The target is ribosomal protein YlxQ from Bacillales.

Target sequence: MKPNQWMSLLGLANRARKIISGEELVVKEIRSGRAKLVLLSADASANTAKKVTDKCNSFSIPYKLVENRNLLGQSIGKEARVVVAVLDAGFANKLKQVLD

Starting nanobody, numbered sequentially along the chain: QVQLQESGGGLVQAGGSLRLSCAASGRTDSPYYMGWYRQAPGKEREFVATISRDGSTYYADSVKGRFTISRDNAKNTVYLQMNSLKPEDTAVYYCAAALFPLPTVPTKERYYAYWGQGTQVTVSS

This is the structural model for those sequences.
Amino acid sequence: MKPNQWMSLLGLANRARKIISGEELVVKEIRSGRAKLVLLSADASANTAKKVTDKCNSFSIPYKLVENRNLLGQSIGKEARVVVAVLDAGFANKLKQVLD
Amino acid sequence: QVQLQESGGGLVQAGGSLRLSCAASGRTDSPYYMGWYRQAPGKEREFVATISRDGSTYYADSVKGRFTISRDNAKNTVYLQMNSLKPEDTAVYYCAAALFPLPTVPTKERYYAYWGQGTQVTVSS
Repeated sequence: MKPNQWMSLLGLANRARKIISGEELVVKEIRSGRAKLVLLSADASANTAKKVTDKCNSFSIPYKLVENRNLLGQSIGKEARVVVAVLDAGFANKLKQVLD
Repeated sequence: QVQLQESGGGLVQAGGSLRLSCAASGRTDSPYYMGWYRQAPGKEREFVATISRDGSTYYADSVKGRFTISRDNAKNTVYLQMNSLKPEDTAVYYCAAALFPLPTVPTKERYYAYWGQGTQVTVSS
């Protein structure tokens, strides 16, 4: 699999402490408006995906898909992660461009 | 968590027809998108067709009018009817599934979390 620019960018954002992971924490950051972008793995369960995307839509937070939970977790130096929130607008804007 | 099994590939003469099937198993939820990609030797994998749970269909320009995608949600199975086959349709055809709605029509591979092993379609001249 080819290395992706989004993984490098997310790693930088994580080292800058601008990343939160975990469904409940991400939903909290969506509701507060501190989430600037949500990344959701394409292999998320239908229930998780619906909950997260409904909250993103309700609070006008953009979201983008990434290939799978293992890549998402690896990008922030962790095991599998289904969802993360990017808390910095600068990183969020760059990630949105790289992910379509 | 979702397994995809393709069937129906084979050898056919130009102008002929084949019907591919792909059954999804391993979860009770019907995938929102089920679709087909293909990869010819020495080329990148390309989008062929996809169908949403609600029945909306999307086709690559190269197959419009010749291929028809359909699905049976009760069986979690997608079908690709391929008519008027040409040698350039020769490829490994992959079934792919996306579990939930996407912001745009999912023609990029990244949107599909699950893939089958592929079935060979060979169209002889």

All structures and binding outcomes here are computational predictions, and none has been measured.

## Mutant 1: R110H

Q: Arg110, in the binder's CDR3 loop, rests against the target's Glu67 and Leu99. What does R110H do?

A: It is predicted to impair binding severely, so the starting design remains the current lead. No reliable pose emerges. Histidine is shorter than arginine and mostly uncharged, so it probably makes a poorer partner for the acidic Glu67.

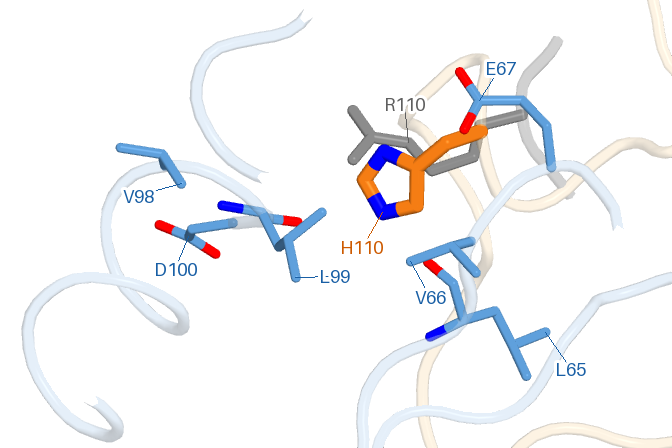
R110H is shown with the old side chain in gray, the new one in orange and target residues, including Glu67 and Leu99, in blue. Here and below, any dashes link polar atoms that lie close in one sampled model; the discussion ignores those that don't recur across predictions.

## Mutant 2: A113N

Q: The binder's Ala113, in CDR3, sits against Ala42 and Asp43 in a target loop. How does A113N fare?

A: Affinity is expected to fall sharply, and the change is dropped. The binder cannot be placed with confidence, but a plausible explanation is that the larger, polar asparagine does not fit where a methyl group did.

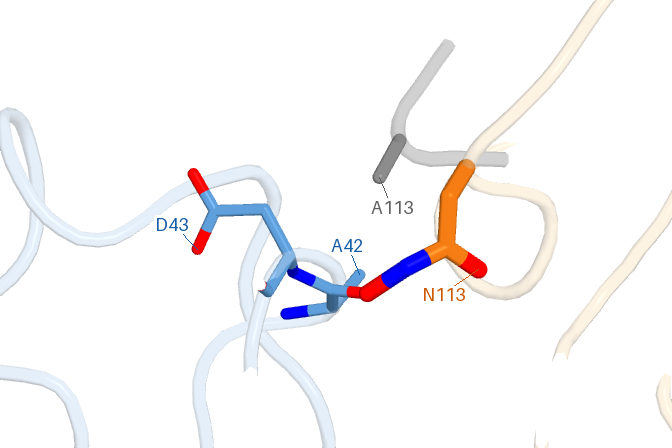
A113N is shown beside the target's Ala42 and Asp43.

## Mutant 3: K108S

Q: Lys108 in CDR3 touches Asp100, the target's last residue. What follows from K108S?

A: The change is predicted to be strongly deleterious, and lysine stays. The modelled pose is uncertain. Serine probably lacks the reach and positive charge that suit this acidic end of the target.

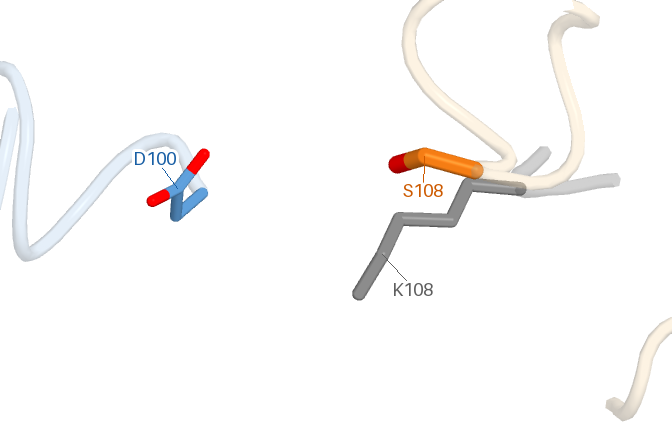
K108S is shown with the target's Asp100.

## Mutant 4: L102A

Q: Leu102 in CDR3 lies against Leu65 on a target strand. What is the effect of L102A?

A: It is predicted to be neutral, leaving the current lead in place. Alanine makes no lasting target contact, while the binder's Pro103 now meets Leu65, which may make up for the loss.

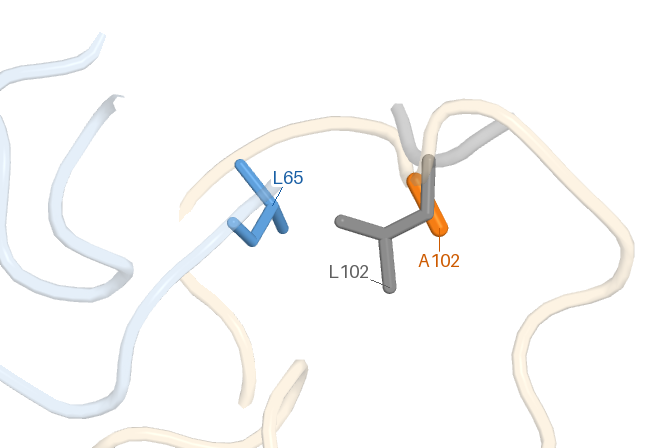
L102A is shown near the target's Leu65.

## Mutant 5: Y111V

Q: Tyr111 in CDR3 also leans on the target's Leu65. How does Y111V compare?

A: It is predicted to diminish binding and is set aside. There is no dependable pose to inspect. Valine is hydrophobic, but it may be too short to cover the surface that an aromatic ring reaches.

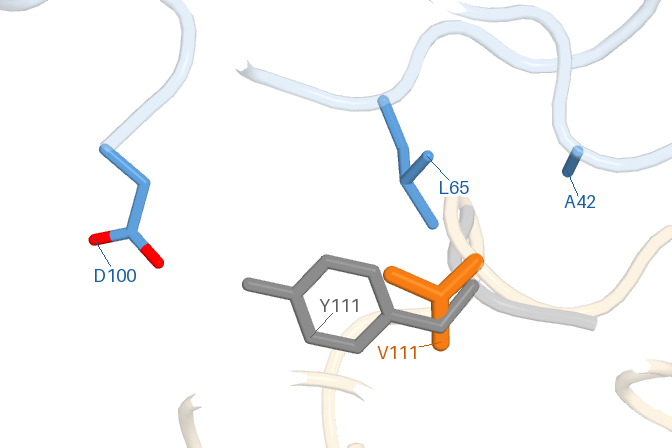
Y111V is shown with the target's Ala42, Leu65 and Asp100.

## Mutant 6: T107P

Q: Thr107 in CDR3 has no consistent contact with the target. What does T107P do?

A: It is predicted to improve binding, and this mutant becomes the current lead. Proline makes no consistent contact either, but other binder residues shift: Phe100 gains the target's Ala44, Pro103 its Leu65 and Tyr111 its Ala42. Meanwhile, the binder's Arg110 loses the target's Leu99, and Ala113 loses Ala42. Proline restricts the backbone, so it may favor a loop shape that seats the hydrophobic side chains better.

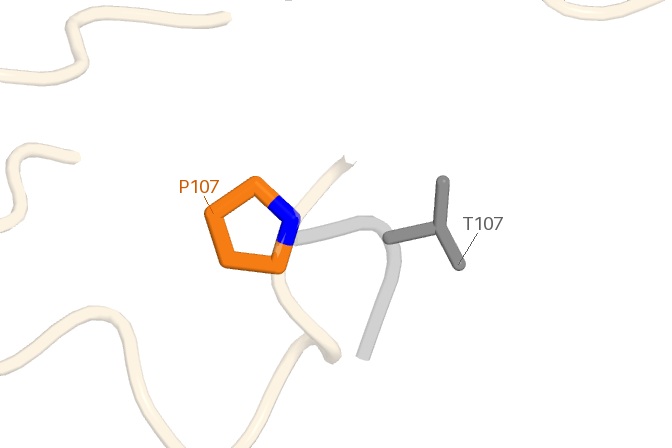
T107P is shown with the old binder overlaid on the new pose and no target residue close enough to draw.

## Mutant 7: Y114H

Q: Tyr114 in CDR3 only grazes the target's Asp43. What happens with Y114H?

A: Predicted binding is about the same, so the current lead keeps tyrosine. Histidine has no stable target contact, which suggests that the light touch on Asp43 contributes little.

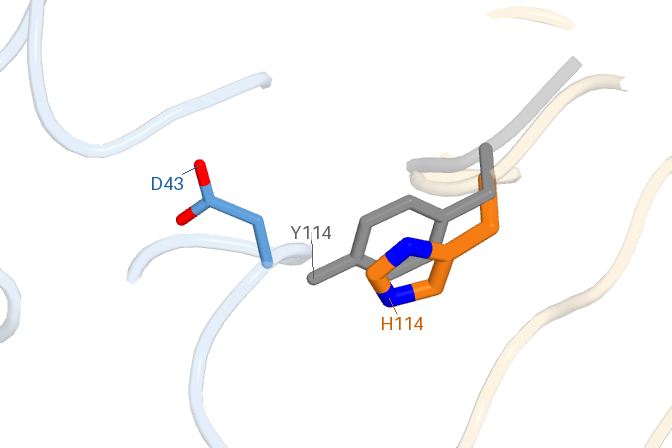
Y114H is shown near the target's Asp43.

## Mutant 8: Y111F

Q: The binder's Tyr111 now lies against the target's Ala42, Leu65 and Val66, and forms hydrogen bonds to Asp100 and the Leu65 backbone. How does Y111F fare?

A: It is expected to enhance affinity, making T107P+Y111F the current lead. Phenylalanine keeps the same packing partners without the hydrogen bonds. The ring seems to be what matters, and those bonds may not have repaid the cost of taking tyrosine's hydroxyl out of water.

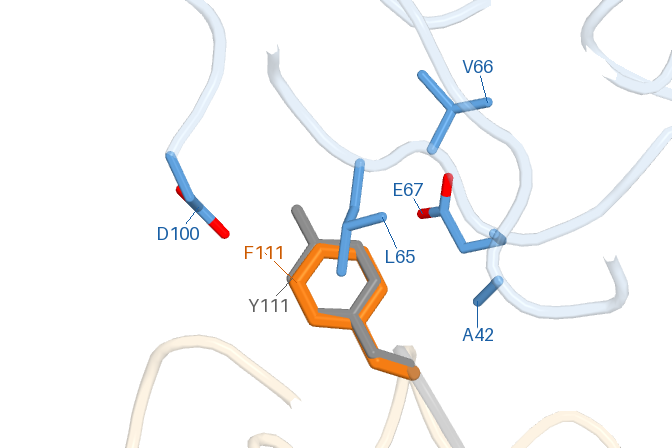
Y111F is shown among the target's Ala42, Leu65, Val66, Glu67 and Asp100.

## Mutant 9: Y58K

Q: Tyr58, in the binder's CDR2, makes no lasting target contact. What is the effect of Y58K?

A: The change is predicted to be neutral and is not kept. Lysine does not engage the target either, as might be expected when CDR3 supplies the interface.

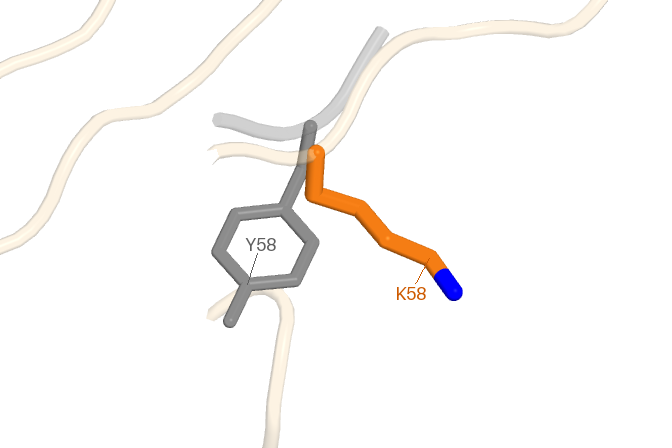
Y58K is shown with no target residue near enough to appear.

## Mutant 10: T104D

Q: Thr104 in CDR3 has no regular partner on the target. What follows from T104D?

A: It is predicted to boost binding, and the current lead becomes T104D+T107P+Y111F. Aspartate has no regular partner either, so the contacts do not explain the gain. An effect on loop shape or overall charge is possible.

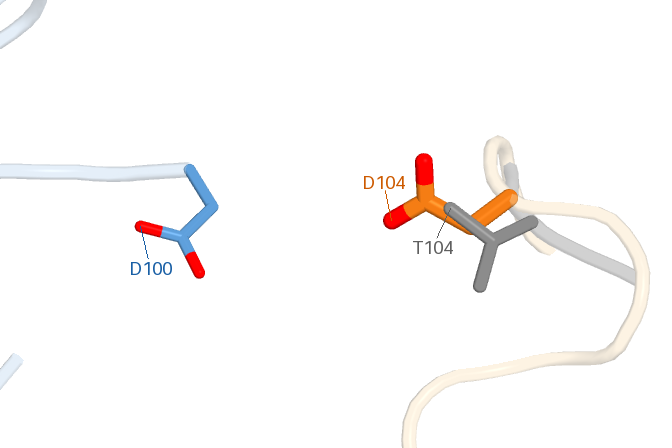
T104D is shown with the target's Asp100.

## Mutant 11: Y114T

Q: The binder's Tyr114 still just brushes the target's Asp43. How does Y114T compare?

A: It is expected to reduce affinity and is discarded. Threonine holds no contact with the target, while the binder's Leu99 comes to rest on Asp43. Since histidine is tolerated here, a flat ring may support the loop in a way that a small, branched side chain cannot.

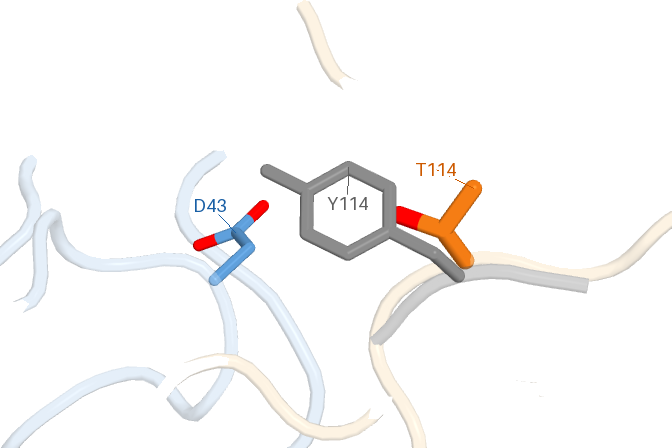
Y114T is shown near the target's Asp43.

## Mutant 12: F100L

Q: Phe100 in CDR3 nestles among the target's Leu40, Ala42, Ala44, Ala49 and Leu65. What does F100L do?

A: It is predicted to diminish binding greatly, so phenylalanine stays. No trustworthy pose is found. Although leucine is also nonpolar, it probably cannot fill this hydrophobic pocket as the broad ring does.

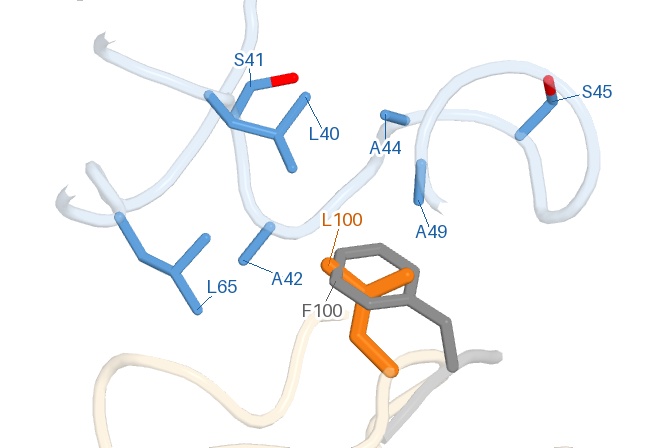
F100L is shown among target residues including Leu40, Ala42, Ala44, Ala49 and Leu65.

## Mutant 13: P103L

Q: Pro103 in CDR3 sits against the target's Leu65. What happens with P103L?

A: A large loss of affinity is predicted, and the current lead stands. The pose is too uncertain to assign contacts. Leucine adds bulk and frees the backbone, and either could disturb the loop's fit against the target strand.

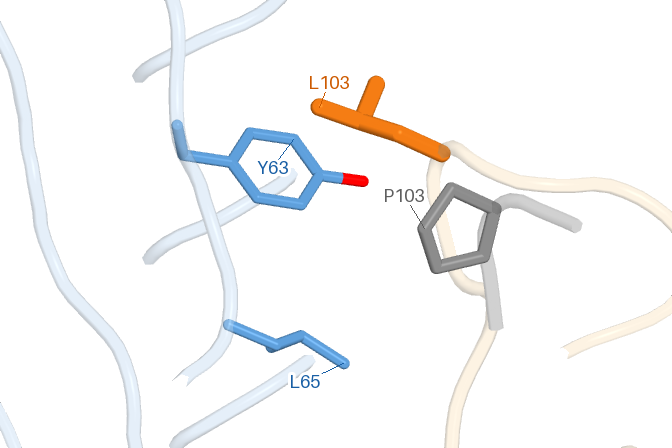
P103L is shown beside the target's Tyr63 and Leu65.

## Mutant 14: L102V

Q: In the current lead, the binder's Leu102 only skims the target's Leu65. What is the effect of L102V?

A: It is predicted to be highly deleterious and is not adopted. Valine does press against Leu65, and the binder's Pro103 gains the target's Tyr63, so the contacts do not account for the loss. Alanine is tolerated in the starting design, which suggests that valine's branching next to the backbone may strain the loop.

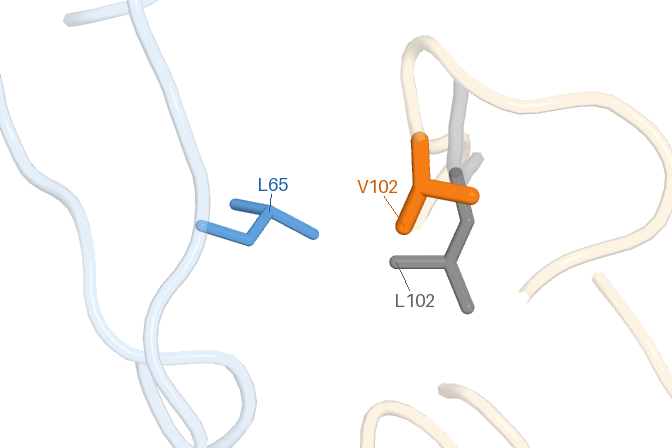
L102V is shown with the target's Leu65.

## Mutant 15: F100Y

Q: The binder's Phe100 occupies the pocket lined by the target's Leu40, Ala42, Ala44, Ala49 and Leu65. How does F100Y fare?

A: It is predicted to impair binding, though less than F100L, and is dropped. Tyrosine keeps these contacts and adds a hydrogen bond to the backbone of the target's Ser41. Burying a hydroxyl in such nonpolar surroundings probably costs more than the bond returns.

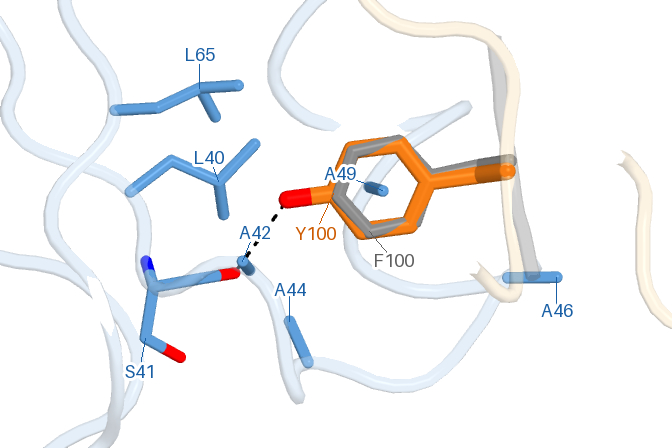
F100Y is shown among target residues including Leu40, Ser41, Ala42, Ala44, Ala49 and Leu65.

## Mutant 16: L99V

Q: The binder's Leu99, in CDR3, lightly touches the target's Ala44 and Ala46. What follows from L99V?

A: The change is expected to reduce affinity, so leucine is retained. Valine settles against Ala46 in a target helix, which does not explain the decline. Its branched shape may alter how the neighboring binder residue, Phe100, enters the pocket.

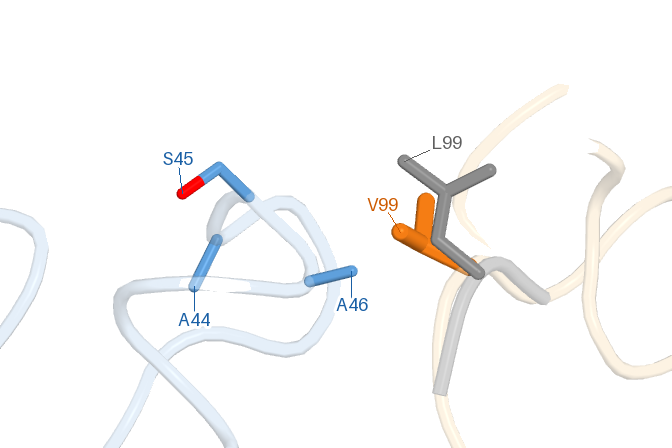
L99V is shown near the target's Ala44, Ser45 and Ala46.

## Mutant 17: F111E

Q: The binder's Phe111 covers the target's Ala42, Leu65, Val66 and Glu67. What does F111E do?

A: It is predicted to impair binding severely, and the current lead is unchanged. Glutamate keeps only the Leu65 contact. The binder's Pro103 loses Leu65, its Arg110 loses a salt bridge to Glu67, and its Lys108 comes near the target's like-charged Lys64.

New contacts form too: the binder's Leu99 meets the target's Asp43, and Arg110 hydrogen-bonds to the backbone of the target's Leu99. A negative charge on a largely nonpolar patch beside Glu67 probably unsettles the whole loop.

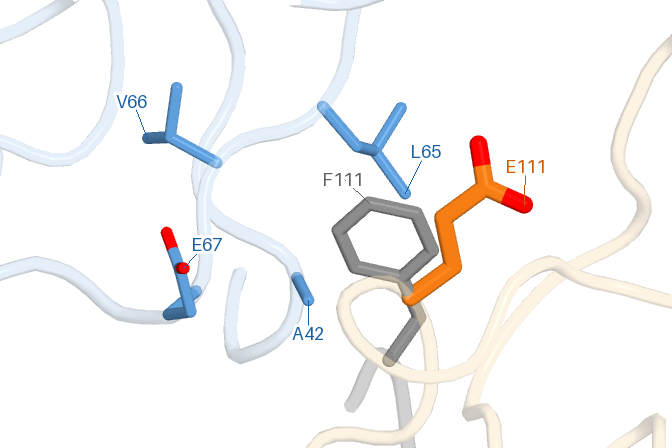
F111E is shown with the target's Ala42, Leu65, Val66 and Glu67.

## The final design

The best design overall is T104D+T107P+Y111F. It is predicted to bind far better than the starting nanobody, and its interface is modelled with confidence.

Final sequence: QVQLQESGGGLVQAGGSLRLSCAASGRTDSPYYMGWYRQAPGKEREFVATISRDGSTYYADSVKGRFTISRDNAKNTVYLQMNSLKPEDTAVYYCAAALFPLPDVPPKERFYAYWGQGTQVTVSS

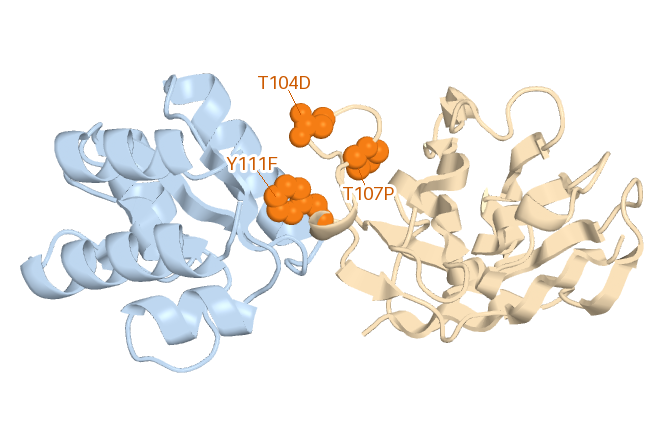
The whole final complex is shown with the target in pale blue, the binder in pale orange and the side chains that differ from the start as orange spheres.

## What YlxQ wants from a binder

The predictions favor a CDR3 that covers the hydrophobic surface around the target's Ala42 and Leu65, with phenylalanine at binder positions 100 and 111 and proline at 103. At the edges, they favor the binder's Arg110 paired with the target's Glu67, and its small Ala113 against the target's Asp43. Outside the main contacts, they prefer Leu99, Asp104, Pro107, Lys108 and a ring at 114 in the binder, possibly for loop shape or charge.

The predictions argue against losing either phenylalanine ring, or adding a hydroxyl to it even when hydrogen bonds result. They also disfavor a negative charge at binder position 111, valine at 99 or 102, bulkier replacements at 103 or 113, and shorter, uncharged side chains at 108 or 110.